# A helical minibinder against a Bacteroides CRISPR-associated protein

We began with an 85-residue minibinder that laid two helices across its target, a CRISPR-associated protein from Bacteroides. Every structure and binding effect here came from computation, not measurement.

The target: MKCACSQFPLLINLSNHPYSCWGEQQRKAAQIYGECIDLPFPNINPFWNEEDIEKLSEQYLNKILEMREKRMVTVHVMGELTFCYSMIRKLLVNHIDCIASCAERDVEYVDDNHVKQVVFNFMRFRKYAEI

The starting design: SPAEEEIASLERDFAHLEKSLQLLKEVEPELKADYYEVLEKNAAFLSRLLKEFMAKNGPEMRAKAQEIQKKLDALRKEAKEVANQ

The predicted pose of the binder on its target:
Amino acid sequence: MKCACSQFPLLINLSNHPYSCWGEQQRKAAQIYGECIDLPFPNINPFWNEEDIEKLSEQYLNKILEMREKRMVTVHVMGELTFCYSMIRKLLVNHIDCIASCAERDVEYVDDNHVKQVVFNFMRFRKYAEI
Amino acid sequence: SPAEEEIASLERDFAHLEKSLQLLKEVEPELKADYYEVLEKNAAFLSRLLKEFMAKNGPEMRAKAQEIQKKLDALRKEAKEVANQ
């Protein structure tokens, strides 16, 4: 069942952190990019070569273009670096903006210099700039 | 009707832009330009959808779309002012 009334705008979350797990500040900041749909980040085999990465990113590009249809789309991209680079290049060539989450790492000490907790505080999205 | 569903969808799209304007007002000054760019791209896209809707529909539906367009024009002007503050 297609929801024609949900075509504007679309945020595709290509990462291992599903939207439902985002904190309140991150979800609020994401609202400007529109409805969020998760596209789980693929498992990147560490033995794959460059051609394998290019083939996979082409498959994911085709998935994203199909999800886009005729909407304004932004893609949140975070994960294994070589796939992300290949993916971002293809998305930018297709005029699809890409963003990443920027977070500040906080360390909480409980027992005088013993690190007990690491907290990541979302600060902003940052656009992958065109060169 | 199909036209009534489409106009309701356009109204929801405009409501999204109203939320976007509020976000633009609240965001830190160093981020306003980035947020404005996204808002303006989305506003321009909605304006095109409204124009297409008016071209293919009769006077009653066109009047409804024109009301949304008026609000959208005002929103775009306000967003530009906020981003320049």

From helix 1, the binder's Asp13, His16 and Leu17 gathered around target Phe8, joined by Asn42 and Phe45 from helix 2. The binder's Leu23, Tyr35 and Val38 met a second hydrophobic residue, target Ile32. Around these patches, binder Glu26, Asp34, Glu37 and Lys41 formed salt bridges with target Lys28, Arg124, Lys127 and Asp97, respectively.

## Trial 1: L17V and Y35I

The binder with L17V and Y35I was expected to bind less avidly than the starting design. Binder Val17 still touched target Phe8, and binder Ile35 still touched target Ile32, but the smaller side chains may have covered them less fully. We kept the starting design.

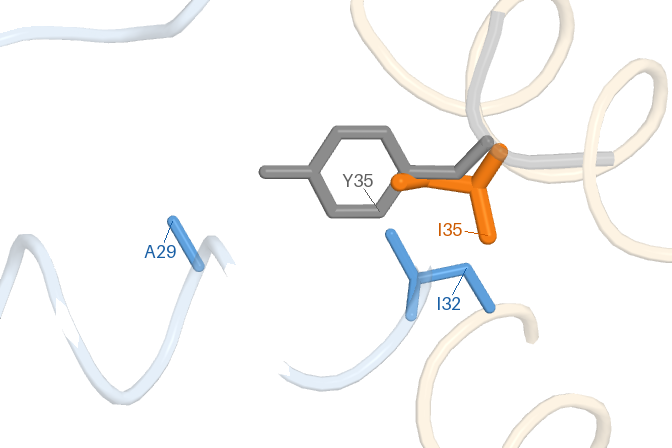
Y35I beside target Ala29 and Ile32, with the old side chain gray, the new one orange and target residues blue. Throughout, dashed lines are the polar contacts of just the one model drawn; the text goes by what most predictions agree on, which may be fewer bonds.

## Trial 2: L31E and D34E

For L31E and D34E, the prediction was impaired binding. Binder position 34 kept its salt bridge to target Arg124 and added a hydrogen bond to target Tyr33. But binder Leu31 had rested against that arginine, and glutamate only grazed it, perhaps giving up useful nonpolar contact.

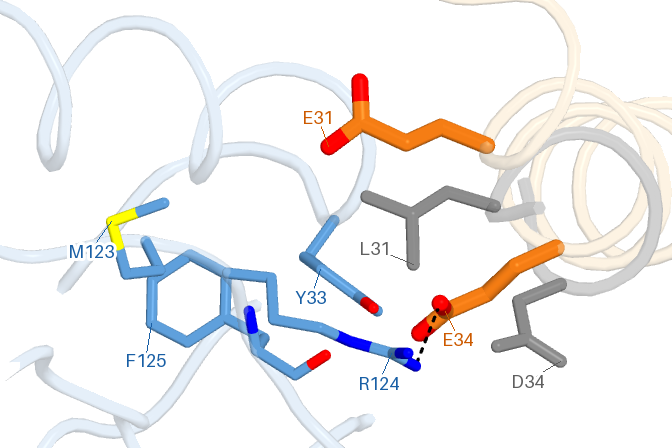
L31E and D34E with target Tyr33, Met123, Arg124 and Phe125.

## Trial 3: Y36D

With Y36D in place, modelled binding was about the same as for the best design so far. Neither side chain made lasting contact with the target, which probably explained the indifference. The swap was not kept.

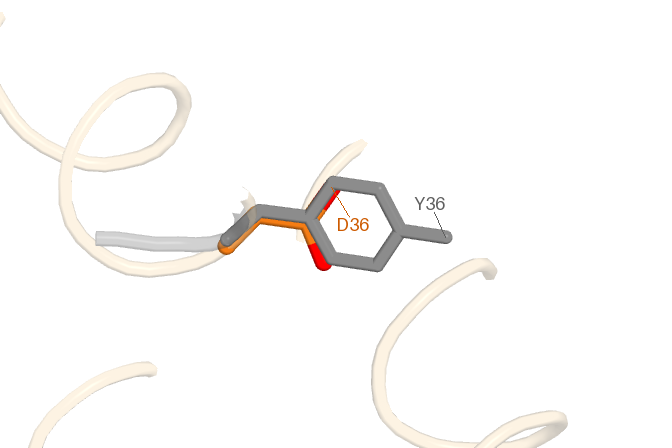
Y36D, with no target residue near enough to draw.

## Trial 4: N42S and F45Y

The N42S and F45Y variant's predicted affinity sank below that of the best design so far. Binder Asn42 and Phe45 had both leaned on target Phe8, and neither replacement did. A hydrogen bond from the new tyrosine to the backbone of target Lys70 apparently could not compensate.

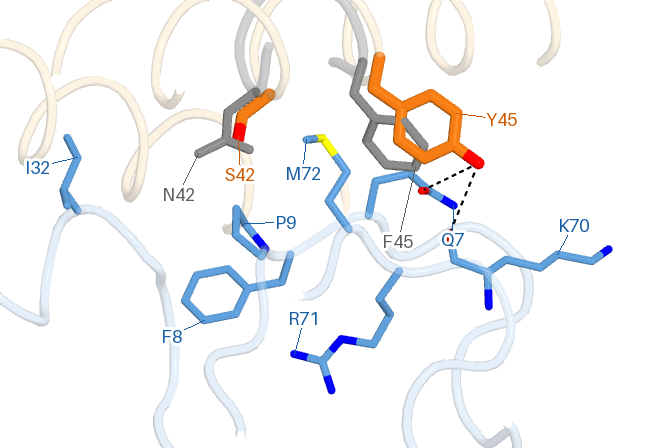
N42S and F45Y near target Phe8, Pro9, Lys70 and Met72.

## Trial 5: S9E and K41E

The binder with S9E and K41E was expected to bind far less avidly, and it could not be placed reliably on the target. Binder Ser9 had hydrogen-bonded to the backbone of target Cys5, and binder Lys41 had paired with target Asp97. Reversing the lysine's charge plausibly turned attraction into repulsion, though neither swap was tested alone.

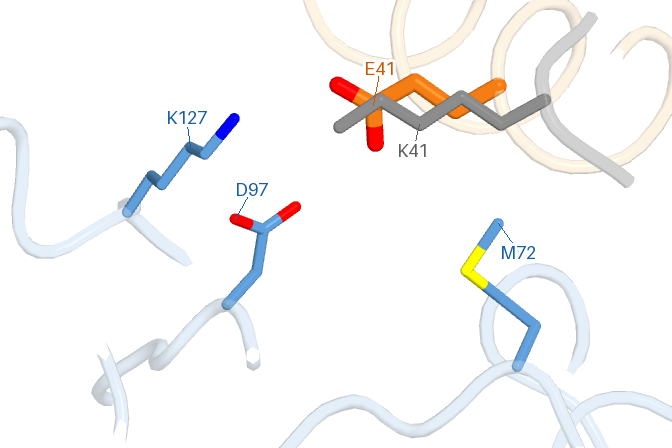
K41E beside target Met72, Asp97 and Lys127.

## Trial 6: E26R and V38A

For E26R and V38A, the calculation gave impaired binding. Binder Arg26 put a positive charge beside target Lys28, where there had been a salt bridge. Binder Ala38 still reached target Tyr33 but lost target Ile32. Either change could have been costly.

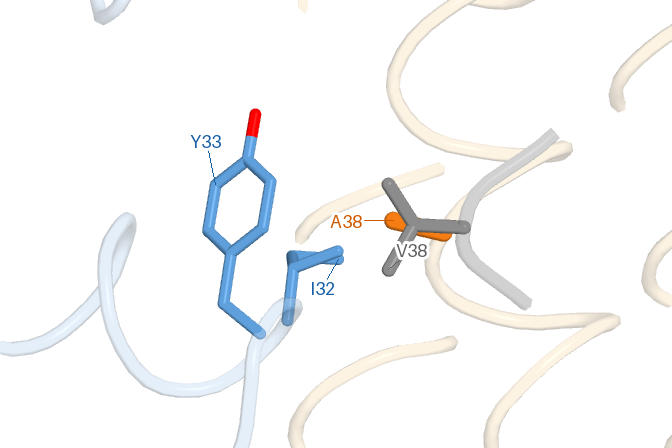
V38A beside target Ile32 and Tyr33.

## Trial 7: L23Y

With L23Y in place, predicted binding was stronger than for the best design so far. The leucine had touched target Lys28, Gln31 and Ile32; the tyrosine lay against Lys28, Ala29 and Ile32. Its broad ring may have fitted this target helix better, and binder Tyr35 also gained a hydrogen bond to the backbone of target Phe125. We carried L23Y forward.

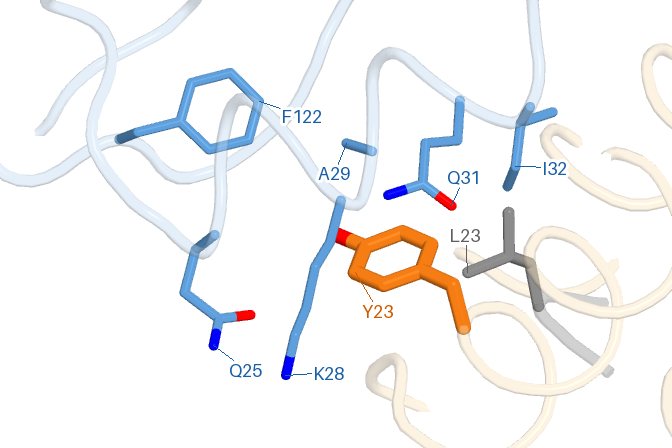
L23Y with target Lys28, Ala29, Gln31 and Ile32.

## Trial 8: L31R

The L31R variant's computed affinity fell far below that of the best design so far. The arginine lay against target Arg124, as leucine had, and added a hydrogen bond to the backbone of target Met123. Bringing two positive charges together probably outweighed that gain. Glutamate had also appeared here in a losing pair, suggesting a preference for a nonpolar residue.

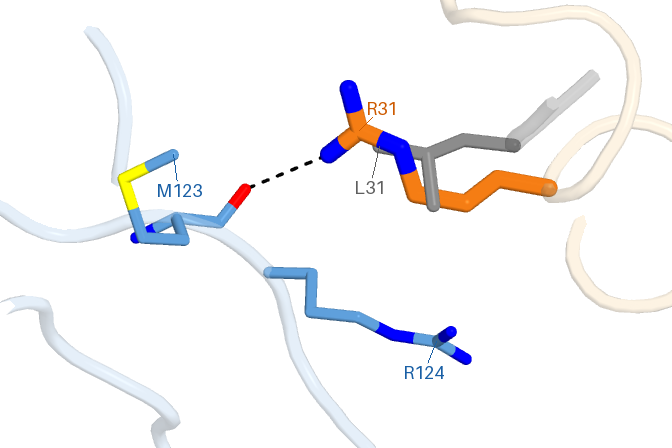
L31R beside target Met123 and Arg124.

## Trial 9: S9T

The binder with S9T was expected to bind about as avidly as the best design so far. Binder Ser9 by now only brushed target Cys5 and Ser6. Threonine settled against the latter, apparently to little effect, so serine stayed.

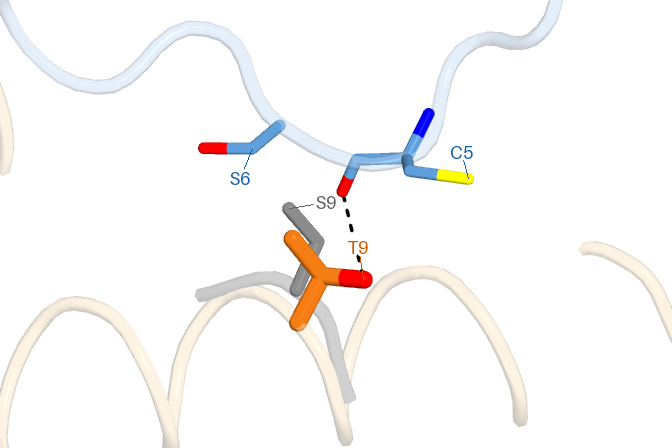
S9T beside target Cys5 and Ser6.

## Trial 10: Y35K

For Y35K, the prediction was severely impaired binding, with no dependable placement on the target. Binder Tyr35 had pressed against target Ile32 and Tyr33 while hydrogen-bonding to the backbone of target Phe125. A flexible, charged lysine was presumably a poor substitute in such nonpolar surroundings.

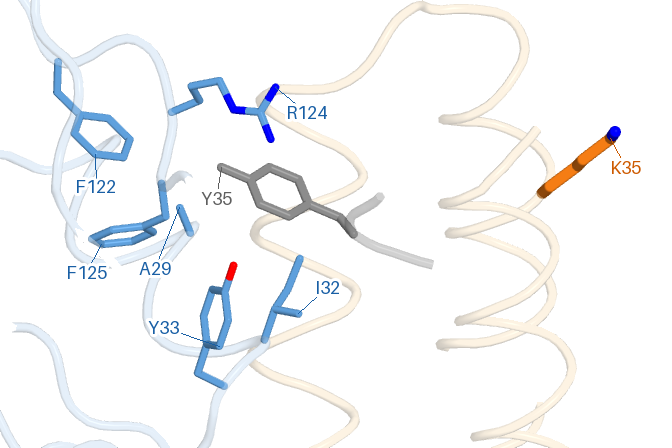
Y35K laid onto the earlier design's pose, near target Ile32, Tyr33 and Phe125.

## Trial 11: E5R and Y23F

With E5R and Y23F in place, modelled binding was about the same. Binder position 5 had no regular partner before or after, while binder Phe23 preserved the contacts with target Lys28, Ala29 and Ile32. That suggested the ring mattered more than its hydroxyl. Neither swap was kept.

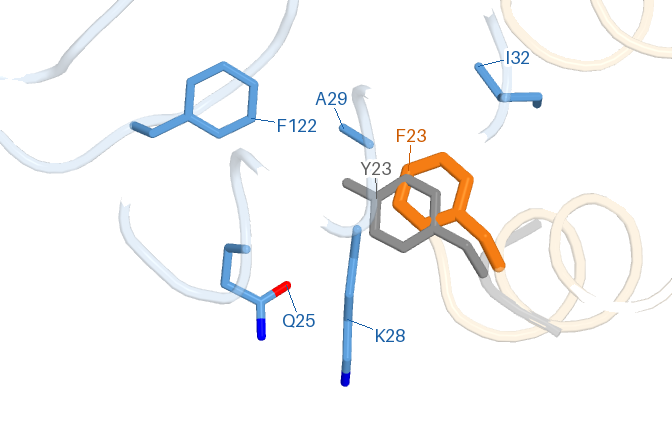
Y23F with target Lys28, Ala29 and Ile32.

## Trial 12: D13N and N42S

The D13N and N42S variant's predicted affinity rose above that of the best design so far. Binder position 13 stayed against target Phe8 but shed its charge, which may have suited that nonpolar ring. Binder position 42 traded target Pro9 and a hydrogen bond to the backbone of target Ile32 for contact with target Met72. The contacts did not reveal which swap helped, and we carried both forward.

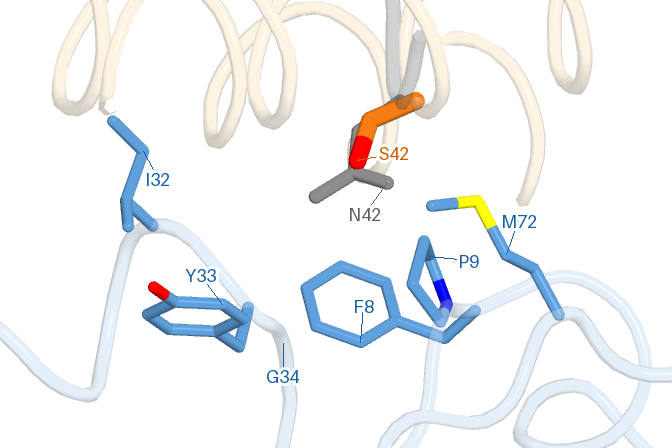
N42S near target Phe8, Pro9, Ile32 and Met72.

## Trial 13: H16F and L17Y

The binder with H16F and L17Y was expected to bind more avidly than the best design so far. Binder His16 had touched target Phe8 and Gln31, hydrogen-bonding to the latter's backbone. Phenylalanine gave up that bond but also reached target Pro9, Ile32 and Gly34, bridging the two hydrophobic patches. Binder position 17 held no stable contact as either leucine or tyrosine, so H16F seemed the likelier contributor, though it was never isolated. We kept both.

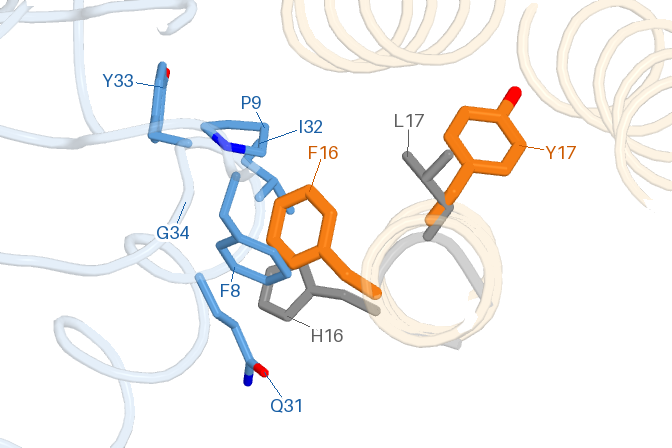
H16F and L17Y with target Phe8, Pro9, Gln31, Ile32 and Gly34.

## Trial 14: V38A and L49A

For V38A and L49A, the calculation gave greatly impaired binding. Binder position 38 again lost target Ile32, as did binder Tyr35 and Leu39, while binder position 49 lost target Gln7. Trimming both side chains probably hollowed out the interface, though their shares could not be separated.

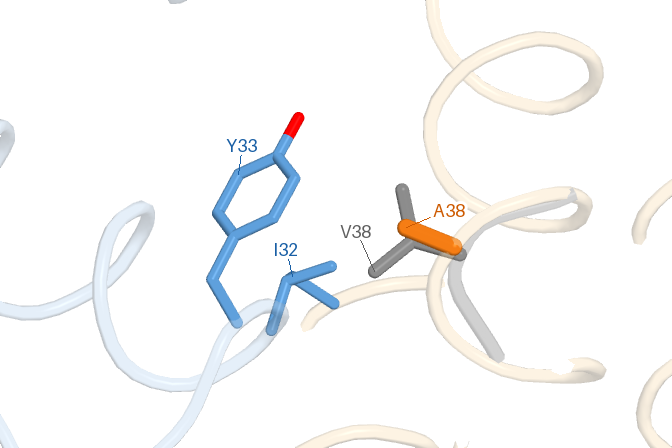
V38A with target Ile32 and Tyr33.

## Trial 15: R12D

With R12D in place, predicted binding stayed about level with the best design so far. Both side chains merely skimmed target Phe8, so even a charge reversal seemed to matter little. Arginine stayed.

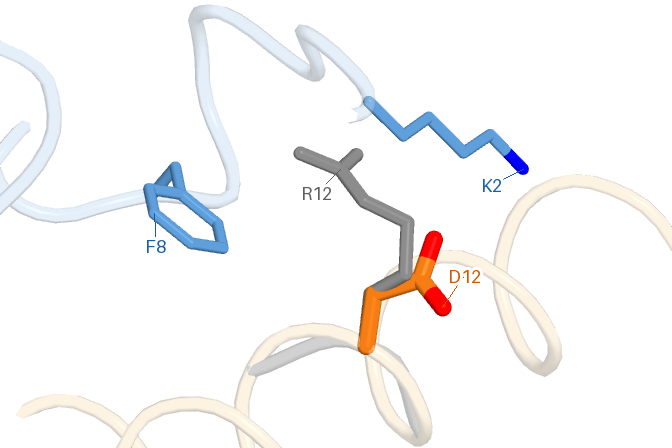
R12D near target Lys2 and Phe8.

## Trial 16: Y23L and S42N

The Y23L and S42N variant's computed affinity dropped below that of the best design so far. Binder Leu23 touched target Gln31 and Ile32 but gave up Lys28 and Ala29, and binder Glu26 lost its salt bridge. Binder position 42 made the same faint contacts either way, so the missing ring was the more plausible cause.

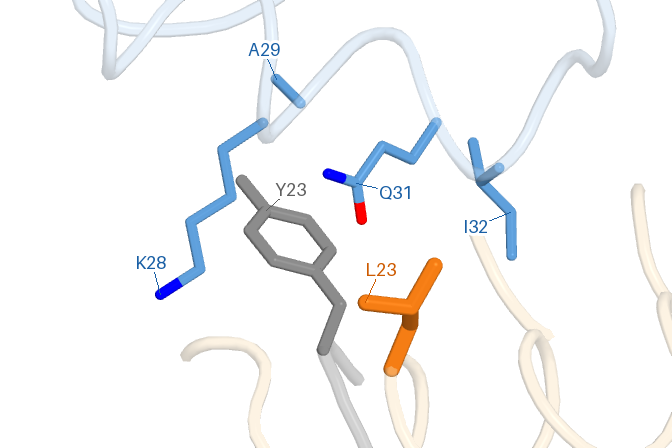
Y23L beside target Lys28, Ala29, Gln31 and Ile32.

## Trial 17: S20M and D34W

The binder with S20M and D34W was expected to bind far less avidly, and no trustworthy bound arrangement emerged. Binder Ser20 had sat against target Ile32, where methionine may have been too bulky. Tryptophan could not reproduce the salt bridge from binder Asp34 to target Arg124. Either swap might have been responsible.

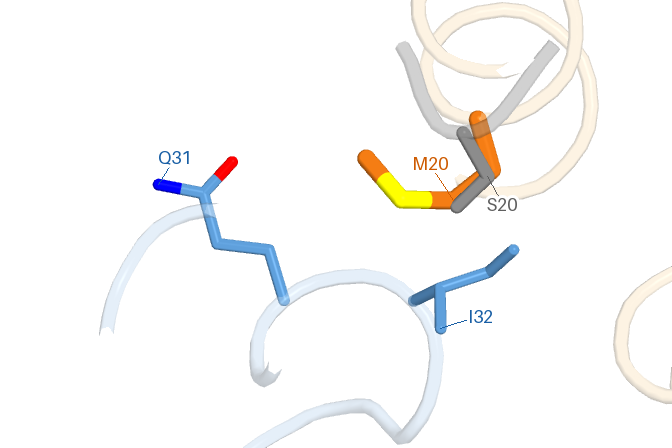
S20M beside target Gln31 and Ile32.

## Trial 18: F16K and Y23H

For F16K and Y23H, the prediction was sharply impaired binding, with the binder's placement left uncertain. Both original rings had rested on target Ile32 and its neighbors. A charged chain and a smaller, more polar ring probably suited that surface poorly.

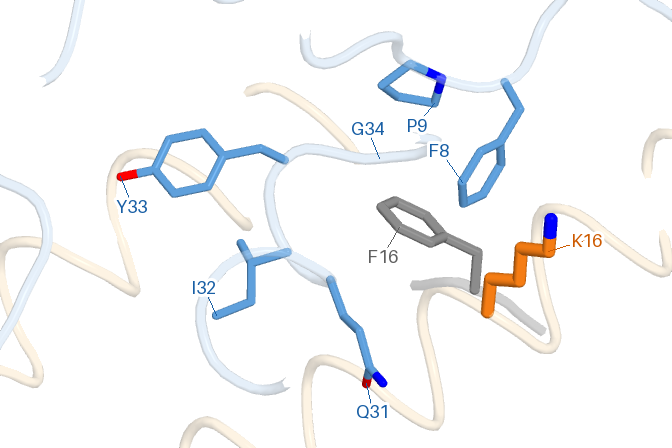
F16K near target Phe8, Pro9, Gln31 and Ile32.

## D13N, H16F, L17Y, L23Y and N42S together

The best design overall came from trial 13. With these five swaps, it was predicted to bind far better than the start, through a confidently modelled interface.

The final design: SPAEEEIASLERNFAFYEKSLQYLKEVEPELKADYYEVLEKSAAFLSRLLKEFMAKNGPEMRAKAQEIQKKLDALRKEAKEVANQ

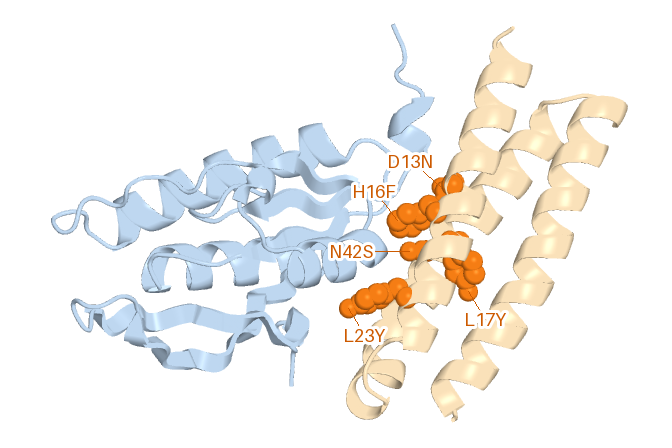
The whole final complex, with the target pale blue, the binder pale orange and side chains that differ from the start as orange spheres.

So what did this target want? The predictions favored nonpolar cover over target Phe8, Pro9 and Ile32. On the binder, that meant phenylalanine at 16 spanning both patches, tyrosine or phenylalanine at 23, and Tyr35 with its hydrogen bond to the target backbone, supported by Val38, Leu39, Phe45 and Leu49. Neutral Asn13 and small Ser42 were favored as a pair.

Around that core, the favored designs kept binder Glu26, Asp34 and Lys41 opposite target Lys28, Arg124 and Asp97, with binder Leu31 against the arginine. Binder positions 5, 12 and 36 appeared tolerant. The predictions argued against charges at binder positions 16, 31 and 35 and, on the evidence of paired swaps only, against shrinking the core side chains, enlarging binder Ser20 or breaking those three salt bridges.